Engineer: A glycine flanked by methionines sits in the C-terminal tail of our target, the photosystem II reaction center protein Psb28 from Synechococcus sp.

The target sequence is: MASIEFSPGIQEVPTQVRVLKSKTGNRGSAIFRFEDLKSDTQNILGMRMIDEEGELTTRNIRAKFLNGEFKALEVTYDMETEAEWDRFLRFMERFSAANQMGMA

The starting minibinder, 94 residues long, is: MKKLKALIKKLKKDLSLKELFDVLEKAMSDDDEDESIDIKEISMDKNYLYVEFILTKNGKKYYGVFVLSSSSSSSSSSSSVKYKLYKYSVKLSQ

The predicted pose of the binder on its target:
């Protein structure tokens, strides 16, 4: 079972995930966009990506507003090694299966 | 567009996320001065996985998008998700 949480016990599903990996290096980034949050945005300090292997965390969180209204959180998870990339891909496979992302 | 057609054929098979990334990386690494593919971005939403690319053929650049759908294989122990090409588009950009 794989999940994403901002607040303990409140599971969130991104509306989009974008993934970028360097062709020649081990660097990569994933950018998660959340447009319909269940968690209280006032108290978000980080994002946890949780699966059977443990947790991946990031604090790179940016709130997006349009005309003074909250529209989305964008969360960036940076990776610098192939091991981090492979671990992230295992999380994403589990998360996509559990939450049916990319379903036809 | 020999490289593009070969890539499309590979994407028509059911691929895990890891296999998909491996196929895309291999397609970018082939040395062919007449045709090259550069993967610009991979994204997914609740419906599809999208692969944006630039194809360079004979000095002309084309913008393309592969749209992949997923299917789940359920068993008593686990489920797995496979991705398969659903549709694509390619347009001249320069």
């Amino acid at each position: 079972m794989a999940s994403i949480e901002f607040s303990p016990g409140i599971q969130e599903v991104p509306t989009q995930v974008r993934v970028l990996k360097s062709k020649t290096g081990n660097r990569g980034s994933a950018i998660f966009r959340f447009e319909d949050l269940k968690s209280d945005t006032q108290n978000i300090l980080g994002m946890r990506m949780i699966d059977e292997e443990g947790e991946l965390t990031t604090r790179n969180i940016r709130a997006k507003f349009l005309n003074g209204e909250f529209k989305a959180l964008e969360v960036t998870y940076d990776m610098e090694t192939e091991a981090e990339w492979d671990r992230f891909l295992r999380f994403m496979e589990r998360f996509s299966a559990a939450n049916q992302m990319g379903m036809a | 567009m020999k490289k593009l057609k070969a890539l499309i054929k590979k994407l028509k098979k059911d691929l895990s996320l890891k296999e998909l990334f491996d196929v895309l990386e291999k397609a970018m690494s082939d040395d062919d001065e007449d045709e090259s593919i550069d993967i610009k971005e991979i994204s997914m939403d609740k419906n599809y996985l999208y692969v944006e690319f630039i194809l360079t053929k004979n000095g002309k650049k084309y913008y393309g998008v592969f749209v992949l759908s997923s299917s789940s294989s359920s068993s008593s122990s686990s489920s797995s998700v496979k991705y398969k090409l659903y549709k694509y588009s390619v347009k001249l950009s320069q």

How does the binder meet that glycine?

Analyst: All structures and binding effects here come from computational prediction, not from laboratory measurement. The glycine is target Gly102, and it forms backbone hydrogen bonds with binder Asp45, Lys46 and Ser70. Nearby, the binder's first strand pairs with the target strand at Val17 and Val19, while its second helix rests against the target helix bearing Trp85, Leu89 and Met92. Each step is compared with the reference, the best design so far.

Engineer: What happens on changing binder lysine 46 to glycine?

Analyst: Predicted affinity decreases. In its loop, Lys46 bonds backbone to backbone with target Gly102 and Met103, but the variant cannot be placed reliably on the target. Glycine could make the same bonds, so its extra flexibility may be the problem.

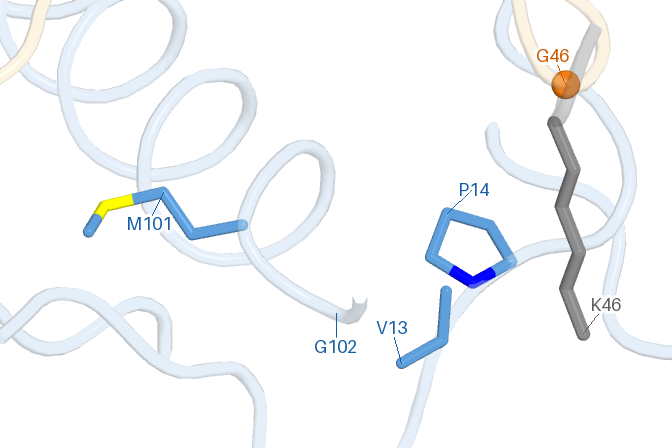
Binder lysine 46 to glycine, with the old side chain in gray, the new residue in orange, and target Val13, Pro14, Met101 and Gly102 in blue. The close-ups each come from a single predicted structure, whose polar contacts are dashed; the discussion ignores those that don't recur across predictions.

Engineer: And serine 79 to histidine, in another binder loop?

Analyst: Predicted affinity is essentially unchanged, so the reference stays. Ser79 only grazes target Ala97, and histidine finds no lasting contact, which suggests a peripheral position.

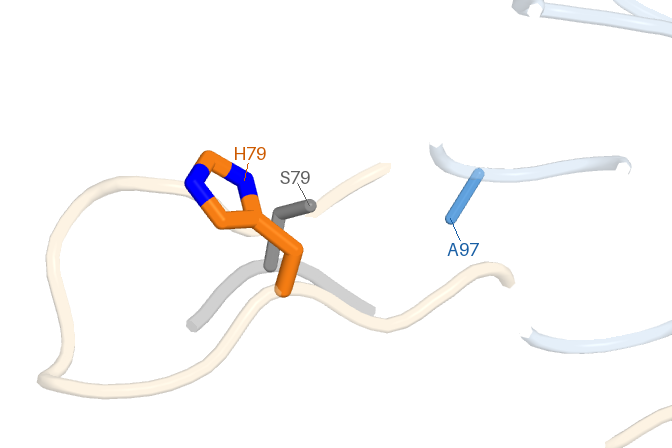
Binder serine 79 to histidine, shown with target Ala97.

Engineer: How about serine 43 to phenylalanine, in the first strand?

Analyst: That is predicted to destabilize the complex. Ser43 lies against target Arg18, and with phenylalanine no dependable binding arrangement emerges. The ring may be too bulky beside the paired strands.

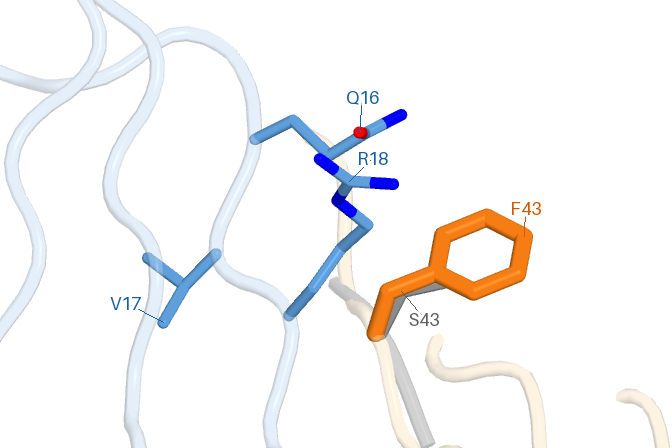
Binder serine 43 to phenylalanine, beside target Gln16, Val17 and Arg18.

Engineer: What does methionine 44 to glutamate do on the same strand?

Analyst: It is computed to be strongly unfavorable. Met44 pairs its backbone with target Val17 and nestles against Val17 and Met101. The variant's placement is uncertain, but burying a charge among those nonpolar side chains is a plausible cost.

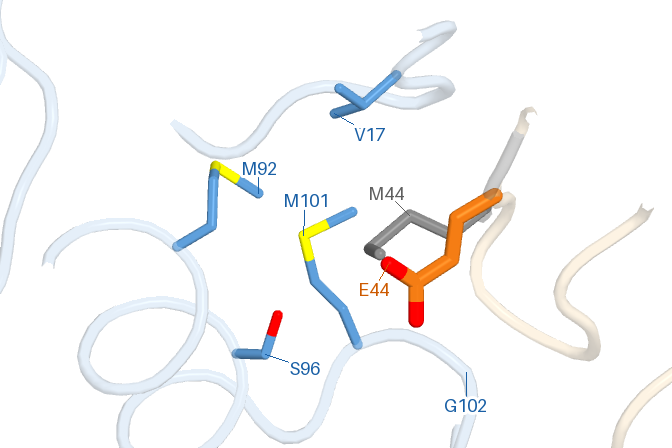
Binder methionine 44 to glutamate, among target Val17, Met92, Ser96 and Met101.

Engineer: The next step is tyrosine 48 to glutamate, in the loop after that strand.

Analyst: Predicted affinity decreases, and the starting design remains the reference. Tyr48 only brushes target Gly102, yet the variant has no trustworthy bound structure. So faint a contact does not explain the loss.

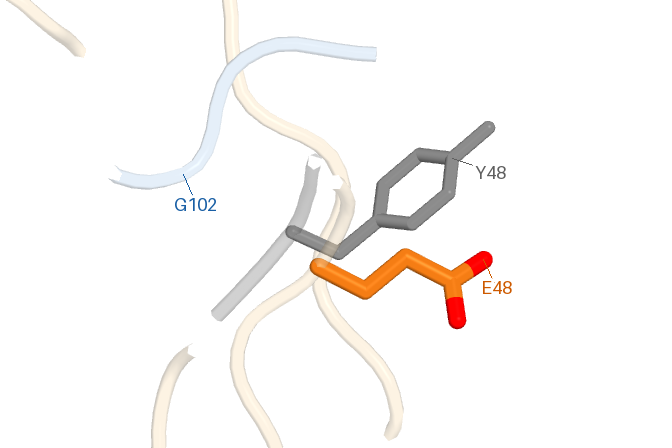
Binder tyrosine 48 to glutamate, near target Gly102.

Engineer: In the second helix, what about methionine 28 to glutamine?

Analyst: This substitution is predicted to stabilize the complex and enters the reference. Both side chains rest against target Lys23, while binder Glu25 loses its salt bridge to target Lys21. A polar amide may suit a charged neighbor better than methionine does, though the contacts show no clear cause.

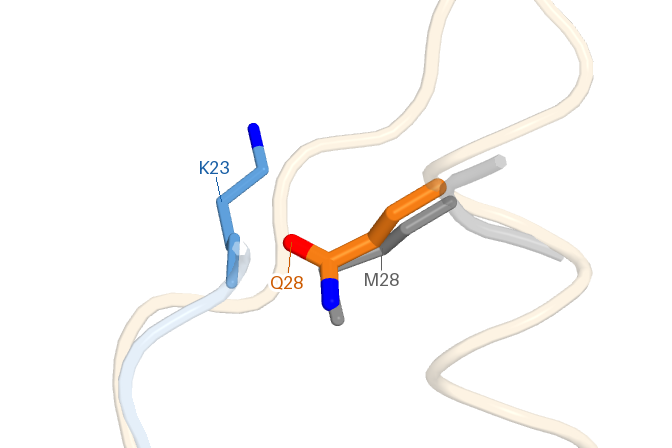
Binder methionine 28 to glutamine, next to target Lys23.

Engineer: With Gln28 in place, how does tyrosine 48 to valine fare?

Analyst: It is computed to be unfavorable. In this reference Tyr48 leans on target Ala104, whereas valine keeps no consistent contact. Binder Asp45 also loses its backbone bond to target Gly102, and binder Leu17 and Ser43 lose contact with target Leu89 and Arg18, respectively. Since glutamate also falls short here, the aromatic ring may help organize the loop.

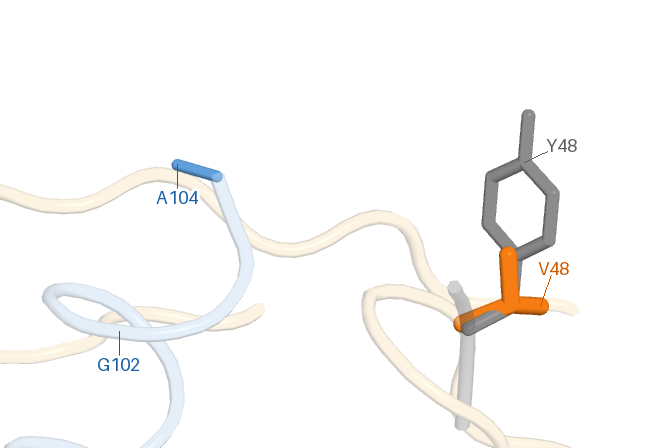
Binder tyrosine 48 to valine, with target Gly102 and Ala104.

Engineer: What follows from serine 72 to leucine, in the third strand?

Analyst: Predicted affinity increases, and Leu72 is carried forward. Serine hardly reaches target Met103, while leucine fits against both Ala97 and Met103. Binder Val81 gains contact with target Met103, and binder Met44 with target Gly102. The added nonpolar packing probably outweighs the hydrogen bonds lost from binder Lys18 to target Glu93 and from binder Ser70 to target Met103.

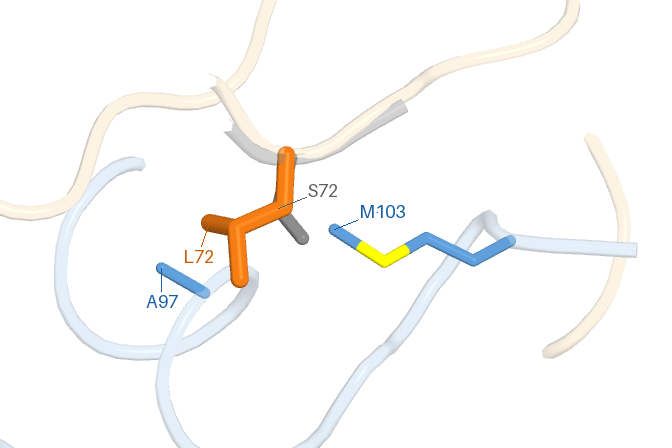
Binder serine 72 to leucine, alongside target Ala97 and Met103.

Engineer: And serine 70 to threonine, along that strand?

Analyst: The substitution is predicted to destabilize the complex. Ser70 hydrogen bonds to the backbone of target Gly102. Threonine keeps that bond and adds backbone pairing and packing there, while binder Met44 trades target Gly102 for Val17 and Met92. Despite the added contacts, the branched side chain may crowd the tail.

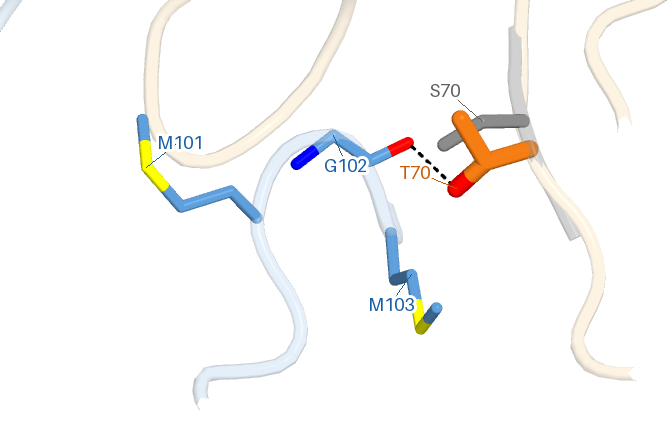
Binder serine 70 to threonine, by target Met101, Gly102 and Met103.

Engineer: Back in the second helix, what about leucine 17 to asparagine?

Analyst: Predicted affinity decreases. Leu17 presses against target Leu89 and Glu93, and its backbone hydrogen bonds to Glu93. Asparagine merely skims both. Binder Val81 picks up packing and a hydrogen bond with target Glu93, but these apparently cannot replace leucine's nonpolar cover on the helix.

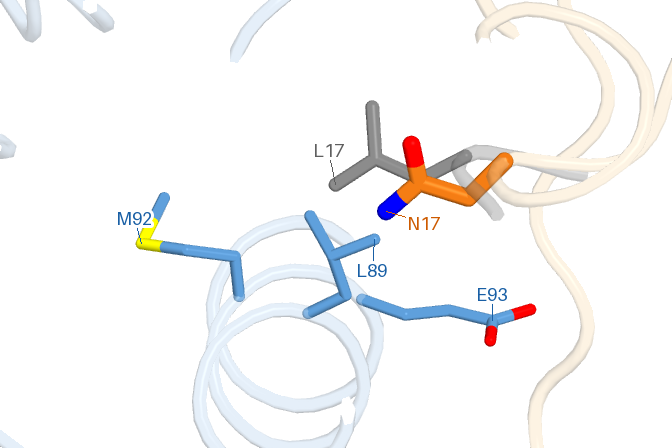
Binder leucine 17 to asparagine, facing target Leu89, Met92 and Glu93.

Engineer: How does glutamate 25 to aspartate compare with the reference?

Analyst: It is computed to be favorable and is kept. In the current reference, binder Glu25 again forms a salt bridge with target Lys21, and aspartate does likewise. The contacts do not distinguish them, although a shorter side chain may give up less freedom in making the bridge.

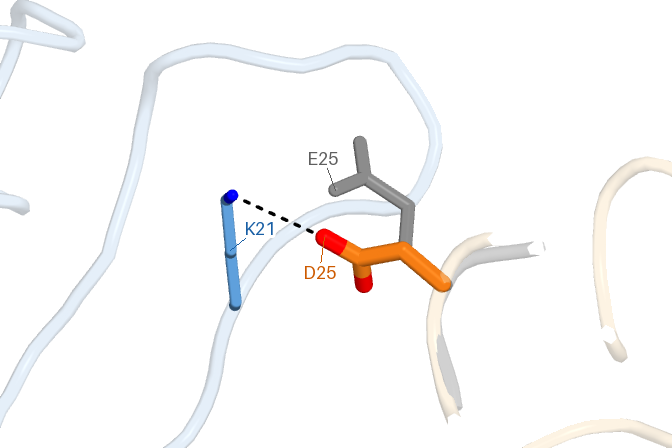
Binder glutamate 25 to aspartate, with target Lys21.

Engineer: What is the effect of methionine 44 to tyrosine?

Analyst: Predicted affinity decreases sharply. The backbone bond to target Val17 survives, but packing moves from target Met101 and Gly102 to Val17 and Met92. Binder Asn47 loses contact with target Ala104, though binder Ser70 regains its bond to target Met103. Taken with the glutamate result, this suggests a pocket suited to a flexible, nonpolar side chain.

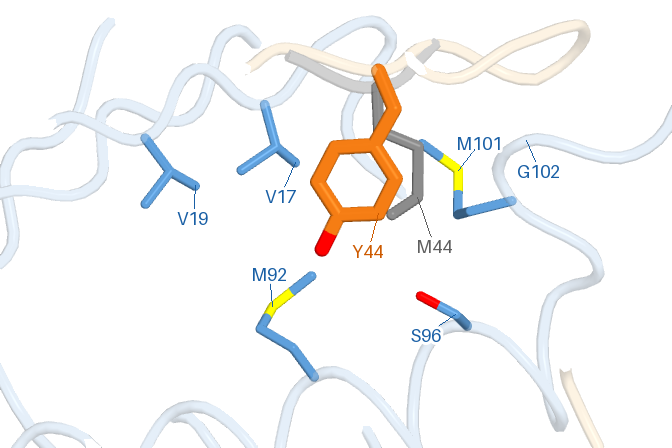
Binder methionine 44 to tyrosine, amid target Val17, Val19, Met92, Met101 and Gly102.

Engineer: And its loop neighbor, aspartate 45 to asparagine?

Analyst: That is predicted to destabilize the complex greatly. Either residue bonds through its backbone to target Gly102. However, binder Met44, Asn47 and Val81 lose their packing against target Gly102, Ala104 and Met103, respectively, even as hydrogen bonds return from binder Lys18 to target Glu93 and binder Ser70 to target Met103. The carboxylate may help hold the loop in a shape that fits the tail.

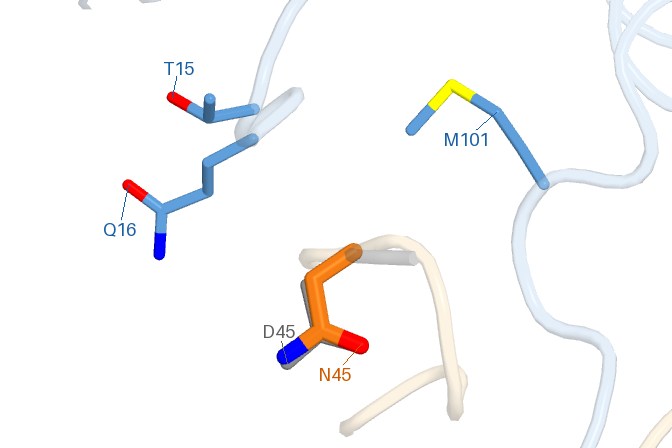
Binder aspartate 45 to asparagine, near target Thr15, Gln16 and Met101.

Engineer: What comes of serine 70 to alanine?

Analyst: Predicted affinity increases, so Ala70 joins the reference. Alanine gives up the hydroxyl's bond to target Gly102, retains the backbone pairing, and sits against Gly102 and Met103. Elsewhere, binder Glu41 loses its salt bridge to target Arg18, and binder Met44 its contact with target Gly102. Given the threonine result, a small nonpolar group seems to fit best here.

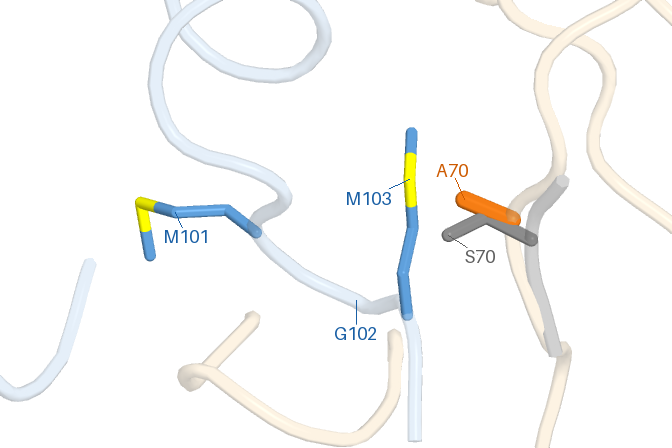
Binder serine 70 to alanine, beside target Met101, Gly102 and Met103.

Engineer: In the first strand, how about glutamate 41 to aspartate?

Analyst: It is computed to be roughly neutral, and Glu41 stays. Glutamate lies across target Arg18 and Leu20. Aspartate keeps the Arg18 contact and adds a salt bridge there, but leaves Leu20, so the effects may cancel.

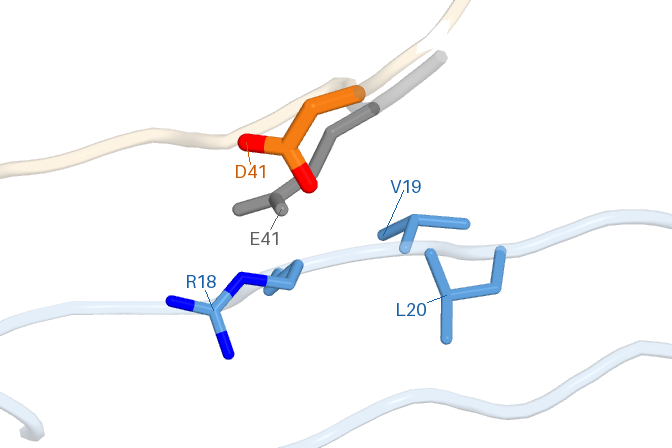
Binder glutamate 41 to aspartate, with target Arg18, Val19 and Leu20.

Engineer: And lysine 46 to alanine?

Analyst: Predicted affinity holds about level, leaving the reference unchanged. Alanine preserves the backbone bonds to target Gly102 and Met103, and binder Lys18 gains contact with target Leu89. Lysine's charge and length appear dispensable, which supports flexibility as the trouble with glycine.

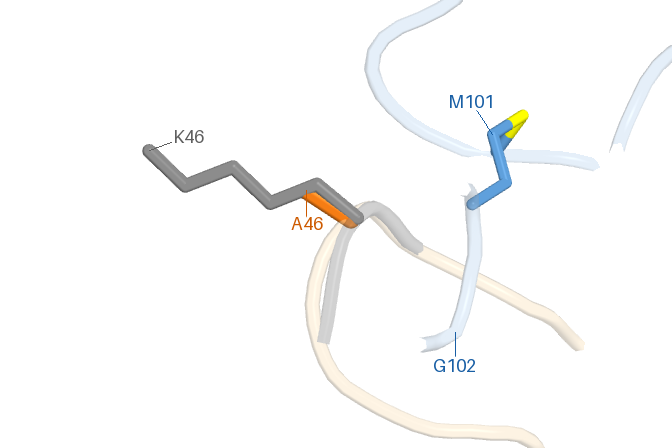
Binder lysine 46 to alanine, next to target Met101 and Gly102.

Engineer: Which design comes out best overall?

Analyst: The one combining methionine 28 to glutamine, serine 72 to leucine, glutamate 25 to aspartate and serine 70 to alanine. It is computed to be far more favorable than the start, and its interface is predicted with confidence.

Its sequence is: MKKLKALIKKLKKDLSLKELFDVLDKAQSDDDEDESIDIKEISMDKNYLYVEFILTKNGKKYYGVFVLSASLSSSSSSSSVKYKLYKYSVKLSQ

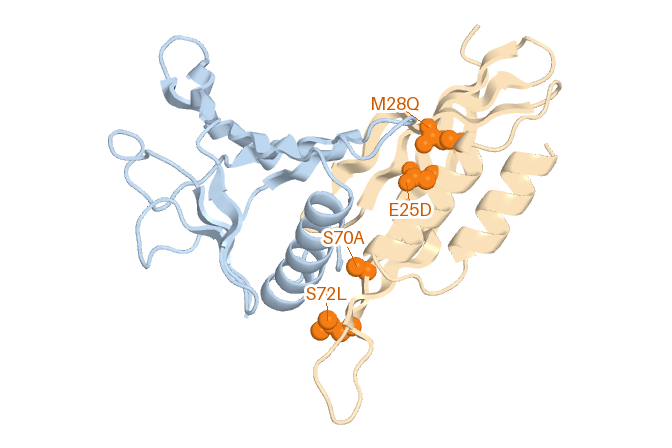
The whole final complex, with the target in pale blue, the binder in pale orange and the side chains that differ from the start as orange spheres.

Engineer: So what does this target want from a binder?

Analyst: The predictions favor backbone pairing along both its strand and its tail. Binder Ile42 and Met44 pair with target Val19 and Val17, while binder residues 45 to 47 and Ala70 hold the tail from Gly102 to Ala104. Around that framework, they favor nonpolar binder side chains of the proper size: flexible methionine at 44, small alanine at 70, and leucine at 72, which joins Val81 against target Ala97 and Met103. Binder Leu17 and Phe21 cover the target helix, though Phe21 and Val81 are untested.

At the polar edge, the predictions prefer binder Asp25 opposite target Lys21 and binder Gln28 beside target Lys23. In the binder loop they favor keeping Asp45 and Tyr48, with either lysine or alanine at 46. They argue against glycine at 46, a bulky ring at 43, glutamate or tyrosine at 44, branching at 70 and a short polar side chain at 17. Even a modest substitution near the target's tail can carry a large predicted cost while its own backbone bond stays intact.